# Designing a minibinder for a Haemophilus influenzae UPF0102 protein

The target is UPF0102 protein CGSHiGG_01960 from *Haemophilus influenzae*.

Target sequence: MFSLKRQQGASFEHQARLFLESKGLTFIAANQNFKCGELDLIMNDKETIVFVEVRQRSHSAYGSAIESVDWRKQQKWLDAANLWLAKQNMSLEDANCRFDLIAFGKTPQDIQWIPNFLD

Starting minibinder: DLFREFGLSGMSEANQRAFLAEVAARLRADGRVSYLEFVAAFERYAAGQEPRSALRFYRAVLRYLRRRQ

This is the structural model for those sequences.
Amino acid sequence: MFSLKRQQGASFEHQARLFLESKGLTFIAANQNFKCGELDLIMNDKETIVFVEVRQRSHSAYGSAIESVDWRKQQKWLDAANLWLAKQNMSLEDANCRFDLIAFGKTPQDIQWIPNFLD
Amino acid sequence: DLFREFGLSGMSEANQRAFLAEVAARLRADGRVSYLEFVAAFERYAAGQEPRSALRFYRAVLRYLRRRQ
Repeated sequence: MFSLKRQQGASFEHQARLFLESKGLTFIAANQNFKCGELDLIMNDKETIVFVEVRQRSHSAYGSAIESVDWRKQQKWLDAANLWLAKQNMSLEDANCRFDLIAFGKTPQDIQWIPNFLD
Repeated sequence: DLFREFGLSGMSEANQRAFLAEVAARLRADGRVSYLEFVAAFERYAAGQEPRSALRFYRAVLRYLRRRQ
């Protein structure tokens, strides 16, 4: 089944990768799926592993995808990251890593990057 | 004080100890606790409070417990 929304979502993830590459980051992986959660995009910034959440702004919130993520919503993202790191013989506690948000508006050109979104 | 640093002064001393004991009991030989298990343990004792910085709190608690073991 083909869907324009799914193609647009995949396009935003690709555009986020291109944007971050233009800022000097390098690609590691995308769309890593675990039972507990998903990792949209994983990049490298020098010695730092960067887990990137890619969103389009929510209409129901009228705010943006940049609203703070509460403690419970964070748990799936961090647990998925910890599982991925474990496959690299690392841990969320010890790894040199950070969590960034990329939020899009209506078009890929309307992009906001928030480094260290969970700090 | 570990809990004060993360905005959790409202947790009683007894609940702080019970939380730390539960996390310590769940530490694997490699010093890890899954984040889901960590959050479940915290919510049991925190009476709805949330840490100021969740990732930093998780890391700080695990480091604290490793030093004591």

All structures and binding effects here, however believable, are computed rather than measured.

## Around the target's Leu92 and Trp71

The first candidate changes binder Arg59 to Glu. The arginine, on helix 4, hydrogen-bonds to the backbone of target Leu92. Predicted binding is weaker, so the starting sequence remains the working design. No reliable binding arrangement emerges, perhaps because glutamate's side chain cannot donate that hydrogen bond.

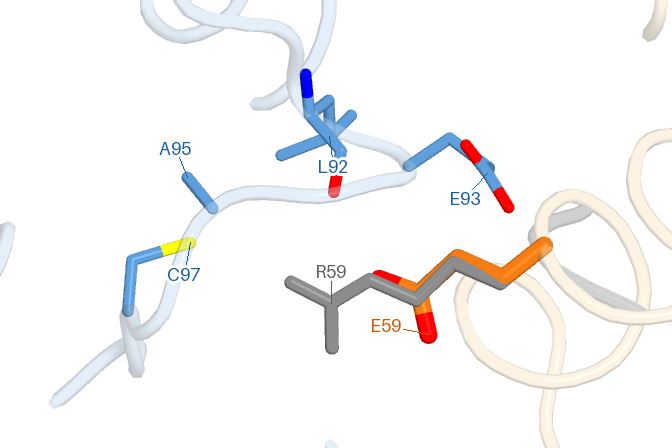
Arg59 to Glu overlaid on the earlier pose, with the old side chain gray, the new one orange, and target Leu92, Glu93, Ala95 and Cys97 blue. In every panel, a dashed line is a polar contact in that particular model; the description keeps to bonds found in a majority of the models.

Two binder loop substitutions come together, Ser34 to Glu and Glu50 to Asp. Ser34 has no steady partner, while Glu50 rests against target Trp71. The pair is expected to reduce affinity and is dropped. The binder's placement becomes uncertain, and either the added charge or the shorter side chain could be responsible.

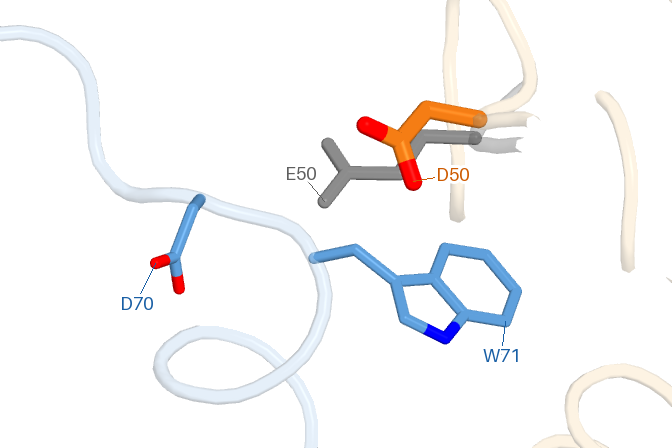
Glu50 to Asp overlaid on the earlier pose, beside target Asp70 and Trp71.

On helix 4, Leu62 to Arg replaces a side chain lying against target Glu93. Predicted binding is about the same, and leucine stays. Arginine might complement the acidic neighbor, but the modelled complex is too uncertain to show it.

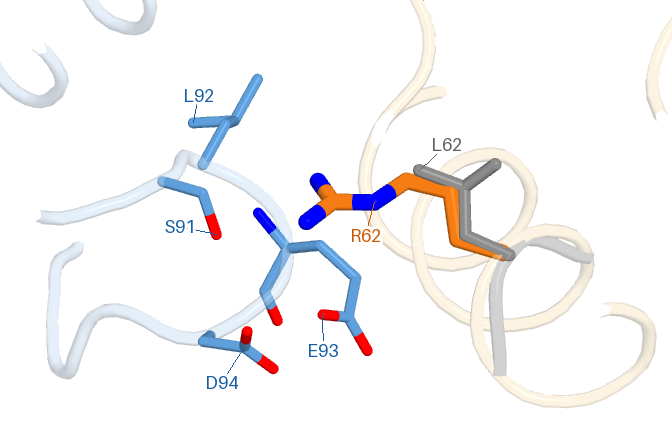
Leu62 to Arg overlaid on the earlier pose, with target Ser91 through Asp94.

## Along the binder's helix 3

Val39 to Leu enlarges a residue that touches target Trp71. Expected affinity hardly changes, so the working design stands. Leucine reaches target Gln75 as well as Trp71, but the extra contact apparently adds little.

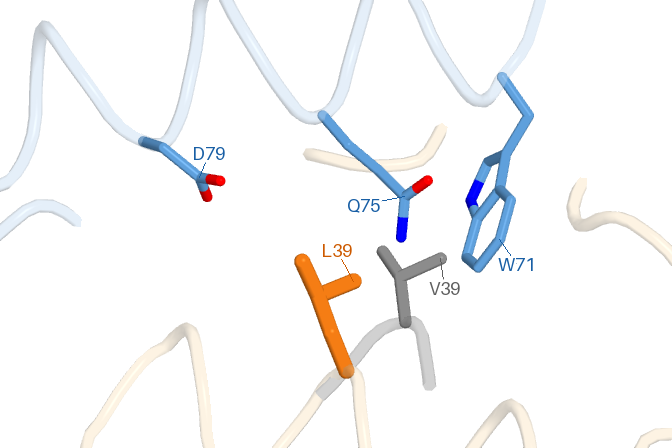
Val39 to Leu, with target Trp71, Gln75 and Asp79.

The next candidate combines Leu36 to Phe with Arg63 to Lys. Binder Leu36 sits against target Gln75 and Asp79; Arg63, on helix 4, has no lasting contact. Predicted binding holds level, and neither is kept. Phe36 still meets Gln75 and makes a backbone hydrogen bond with Asp79, Lys63 grazes target Glu93, and binder Glu43 gains packing against target Arg72, all with no evident net benefit.

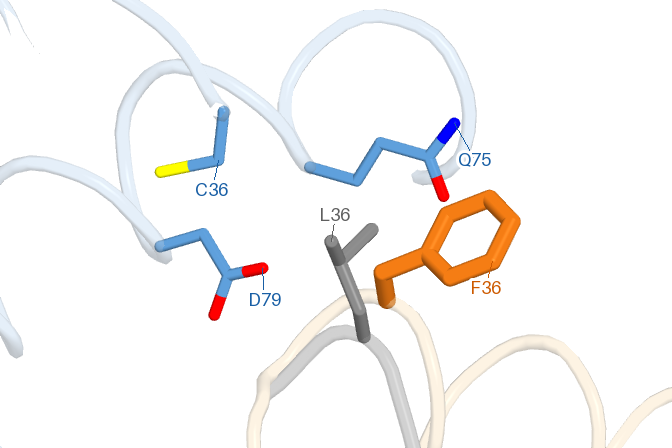
Leu36 to Phe, with target Cys36, Gln75 and Asp79.

Phe42 to Leu removes an aromatic ring that leans on target Trp71. This candidate is expected to bind about as well and is not adopted. Its position on the target is unresolved, so whether leucine takes over the contact is unclear.

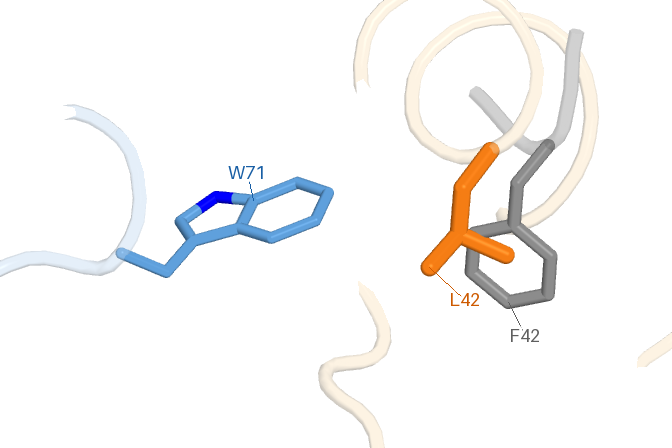
Phe42 to Leu beside target Trp71.

Val39 to Thr, at a contact with target Trp71, arrives with Arg67 to Glu, at a helix 4 position with no steady partner. Predicted binding is stronger, and both enter the working design. Thr39 only brushes target Trp71 and Gln75, Glu67 remains unengaged, and binder Tyr58 gains contact with target Glu93. These contacts do not clearly explain the gain, and neither substitution can be credited alone.

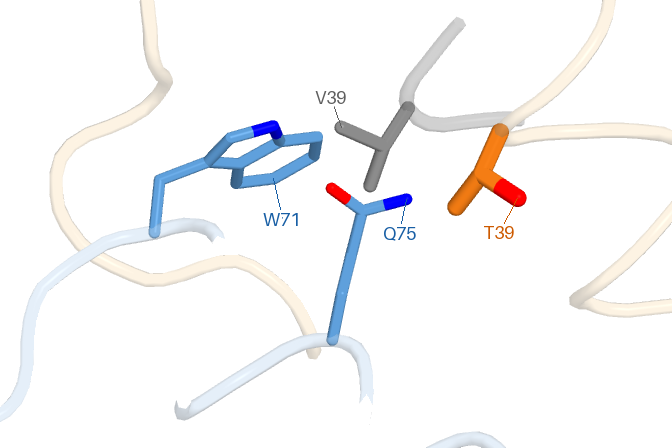
Val39 to Thr, with target Trp71 and Gln75.

## Helix 4 and the surface opposite

Leu55 to Trp alters a binder residue nestled against target Leu78, Leu92 and Phe99. The substitution is expected to enhance affinity and is carried forward. Tryptophan meets target Leu78, Cys97, Phe99 and Leu118 and hydrogen-bonds to Asp119. Its broad ring probably covers this hydrophobic patch more fully. Nearby, binder Tyr35 trades target Leu92 for Trp71, Gln74 and Asp79, while binder Leu36 and Tyr58 lose their packing against target Asp79 and Glu93, respectively.

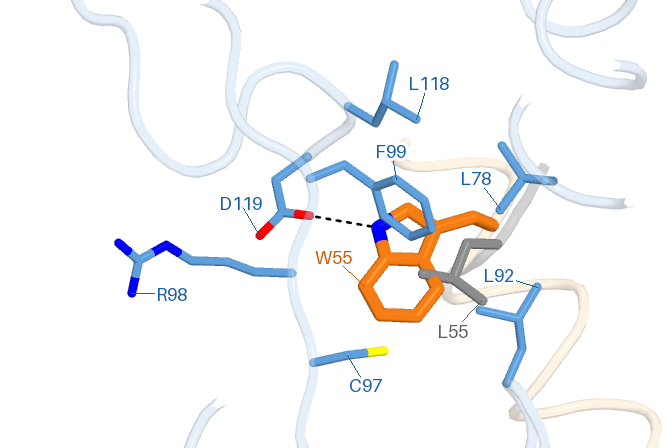
Leu55 to Trp, with target Leu78, Leu92, Cys97, Phe99, Leu118 and Asp119.

Tyr58 to Arg replaces a residue that hydrogen-bonds to target Asn82 and lies against target Leu92. Predicted binding is much weaker, so tyrosine stays. No dependable complex is found, suggesting that a flexible, charged chain is a poor stand-in for a ring beside that leucine.

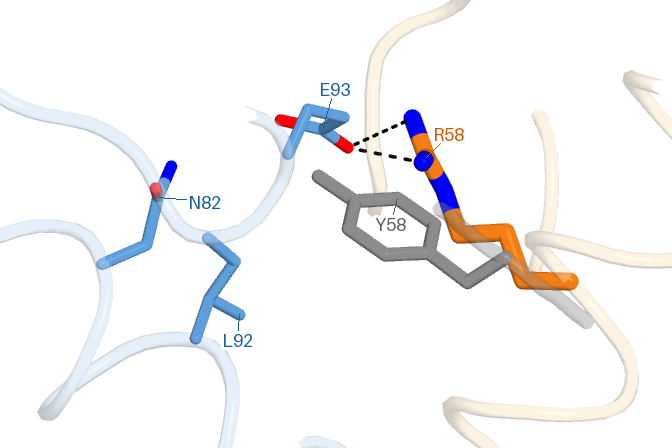
Tyr58 to Arg, with target Asn82, Leu92 and Glu93.

Leu62 to Arg returns on the updated working design, where leucine still touches target Glu93. This time the candidate is expected to be a stronger binder, and it is kept. Arg62 itself only skims Glu93, but the binder shifts. Its Arg28 forms a salt bridge with target Asp94 and its Arg32 hydrogen-bonds to the Glu93 backbone, although its Asp30 also nears the like-charged Asp94. Binder Tyr35 loses its hydrogen bond to target Trp71 and its packing against Gln74 and Gln75. The new loop contacts may supply the gain, and the earlier neutral result suggests that the effect depends on the surrounding sequence.

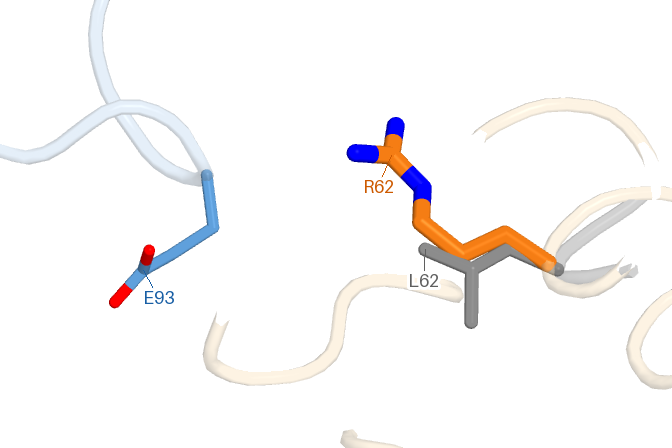
Leu62 to Arg near target Glu93, with the old binder overlaid on the new pose.

## Helix 1 and the contact with target Asp119

Leu2 to Phe changes a helix 1 residue with no steady hold on the target. Predicted binding is essentially unchanged, and leucine is retained. Phenylalanine finds no partner either, which probably explains the indifference.

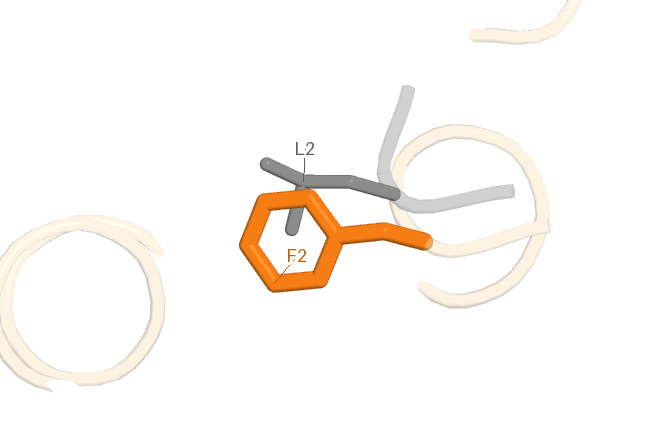
Leu2 to Phe, with no target residue near enough to draw.

Another candidate pairs Val33 to Glu with Arg59 to Pro. Binder Val33, in a loop, lightly touches target Glu93, and Arg59 now forms a salt bridge with target Asp119. Together they are expected to reduce affinity sharply and are discarded. The binder has no convincing placement. Proline cannot make the salt bridge and may distort helix 4, while glutamate may repel Glu93; their effects cannot be separated.

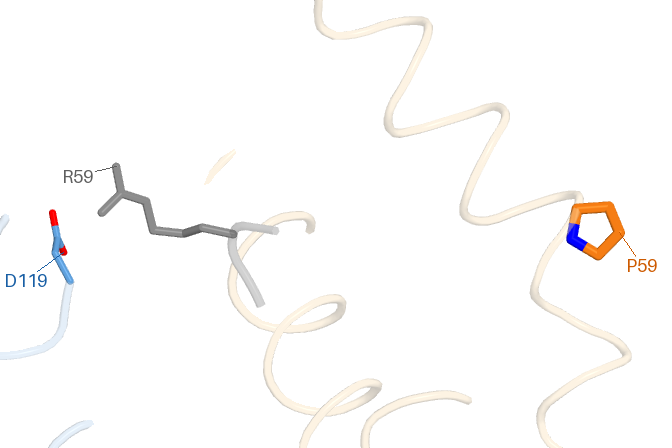
Arg59 to Pro overlaid on the earlier pose, beside target Asp119.

Back on helix 1, Phe6 to Leu swaps another residue without a lasting target contact. Predicted binding is stronger, and Leu6 joins the working design. It makes no steady contact either, so the interface offers no explanation; an effect on the binder's own packing is possible.

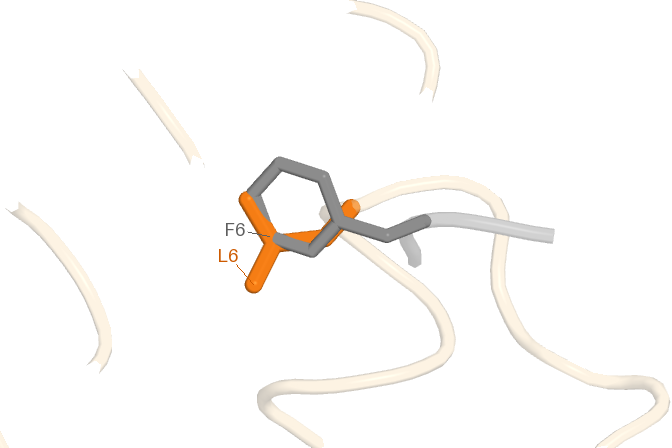
Phe6 to Leu, with no target residue within drawing range.

## The loop before helix 4 and its neighbors

Ser53 to Asn lengthens a binder loop residue that hydrogen-bonds to the backbone of target Leu118. The candidate is expected to be a far weaker binder and is set aside. Asparagine keeps the bond and even adds packing against Leu118, so the contacts do not account for the loss. The loop may need serine's small size.

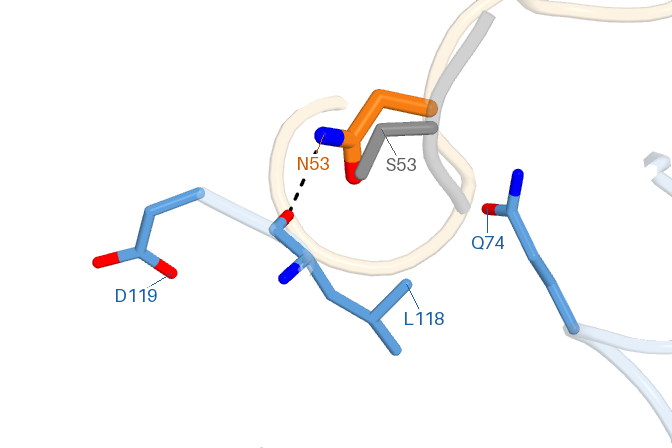
Ser53 to Asn, with target Gln74, Leu118 and Asp119.

Glu50 to Pro comes with Trp55 to Leu. Binder Glu50 touches target Trp71, while Trp55 spans target Leu78, Leu92, Cys97, Phe99 and Leu118. Predicted binding is weaker, and neither is kept. Pro50 still meets Trp71, but Leu55 holds only Phe99 and Leu118. Reduced hydrophobic coverage is the likely cause, given the earlier gain from tryptophan alone, though proline may contribute.

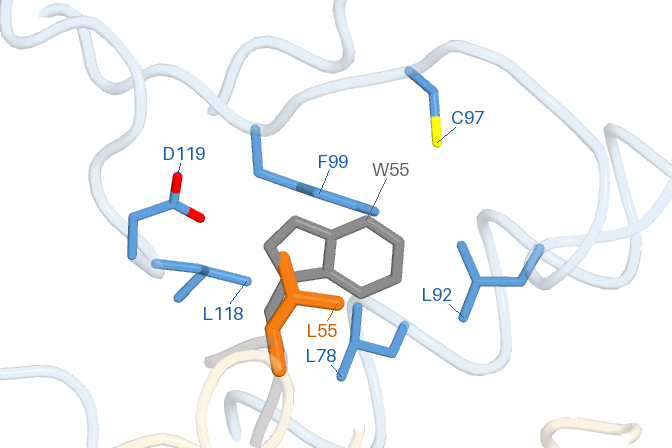
Trp55 to Leu, with target Leu78, Leu92, Cys97, Phe99, Leu118 and Asp119.

Next come Ser53 to Pro and Tyr58 to Asp. The serine bonds to the target's Leu118 backbone, and the tyrosine now just grazes target Glu93. The combination is expected to reduce affinity greatly and is rejected. No trustworthy arrangement emerges. Proline cannot donate a hydrogen bond, and aspartate replaces a ring with negative charge near Glu93, so either could be at fault.

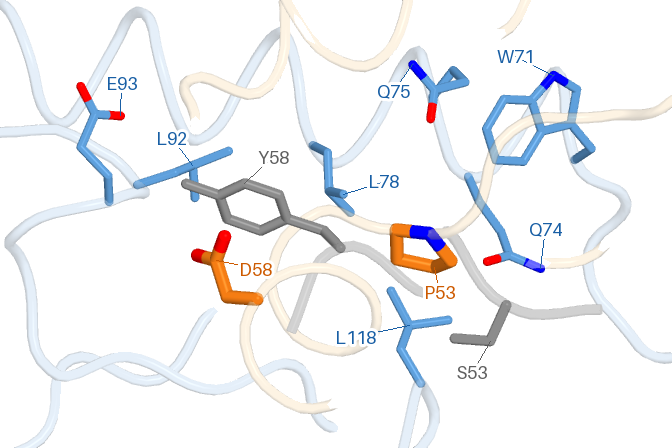
Ser53 to Pro and Tyr58 to Asp overlaid on the earlier pose, with target residues including Trp71, Leu78, Leu92, Glu93 and Leu118.

On helix 3, Tyr35 to Asn shrinks a residue that rests on target Leu78 and Leu92, hydrogen-bonds to Gln75 and makes a backbone hydrogen bond with Glu93. Predicted binding is far weaker, so tyrosine remains. The binder no longer settles into a clear position, probably because asparagine lacks both the ring's surface and its reach.

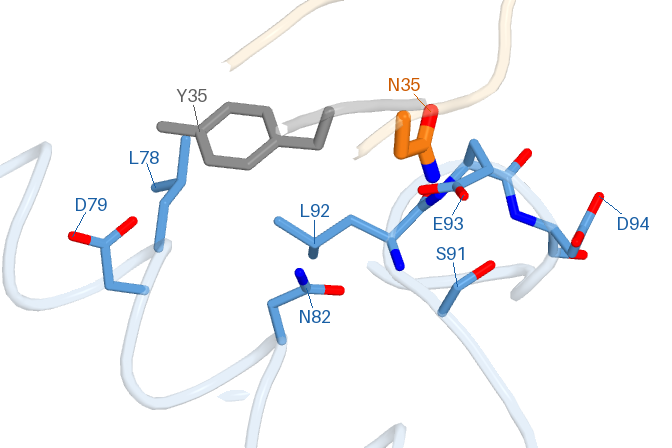
Tyr35 to Asn overlaid on the earlier pose, with target residues including Leu78, Leu92 and Glu93.

Leu36 to Met is tried with Pro51 to Lys. Binder Leu36 now only brushes target Asn82, while Pro51, in the loop, sits against target Trp71. This candidate is expected to be a much weaker binder and is dropped. Met36 keeps the faint contact, and binder Arg32 gains a hydrogen bond to the target's Asp94 backbone, but binder Lys51 and Glu50 both come away from Trp71. Losing proline's rigidity and packing is a plausible cause, though it is not tested alone.

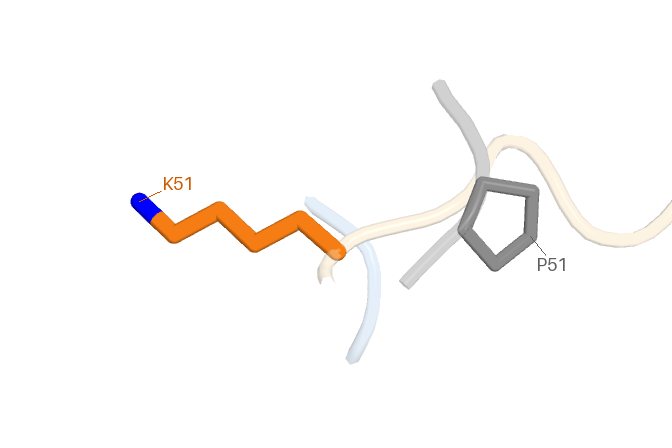
Pro51 to Lys, with the old binder overlaid on the new pose and no target residue close enough to draw.

## The whole interface

The best design carries Phe6 to Leu, Val39 to Thr, Leu55 to Trp, Leu62 to Arg and Arg67 to Glu. Its predicted binding is much stronger than the starting design's, and its interface is modelled with confidence.

Final sequence: DLFRELGLSGMSEANQRAFLAEVAARLRADGRVSYLEFTAAFERYAAGQEPRSAWRFYRAVRRYLRERQ

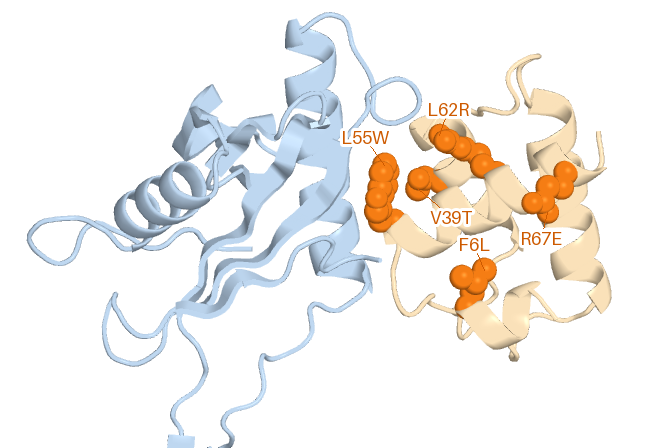
The final complex, with the target pale blue, the binder pale orange and the substituted side chains as orange spheres.

The predictions favor large aromatic side chains over the target's hydrophobic patch. Binder Trp55 covers target Leu78, Leu92, Cys97, Phe99 and Leu118, and binder Tyr35 adds both packing and hydrogen bonds. Tyrosine is also preferred at binder position 58. Target Trp71 is met by binder Phe42, Glu50, Pro51 and Ala54, while a small serine at position 53 bonds to the target's Leu118 backbone.

Around this core, the predictions favor arginines facing the target's acidic loops: binder Arg59 and Arg56 at Asp119, Arg28 at Asp94, and Arg32 and Arg62 hydrogen-bonded to the Glu93 backbone in the final model.

They argue against shrinking binder positions 35 or 55, putting charge at 58, reversing the charge at 59 or enlarging 53. On the less certain evidence of paired substitutions, they also discourage removing Pro51 or introducing proline at 53 or 59.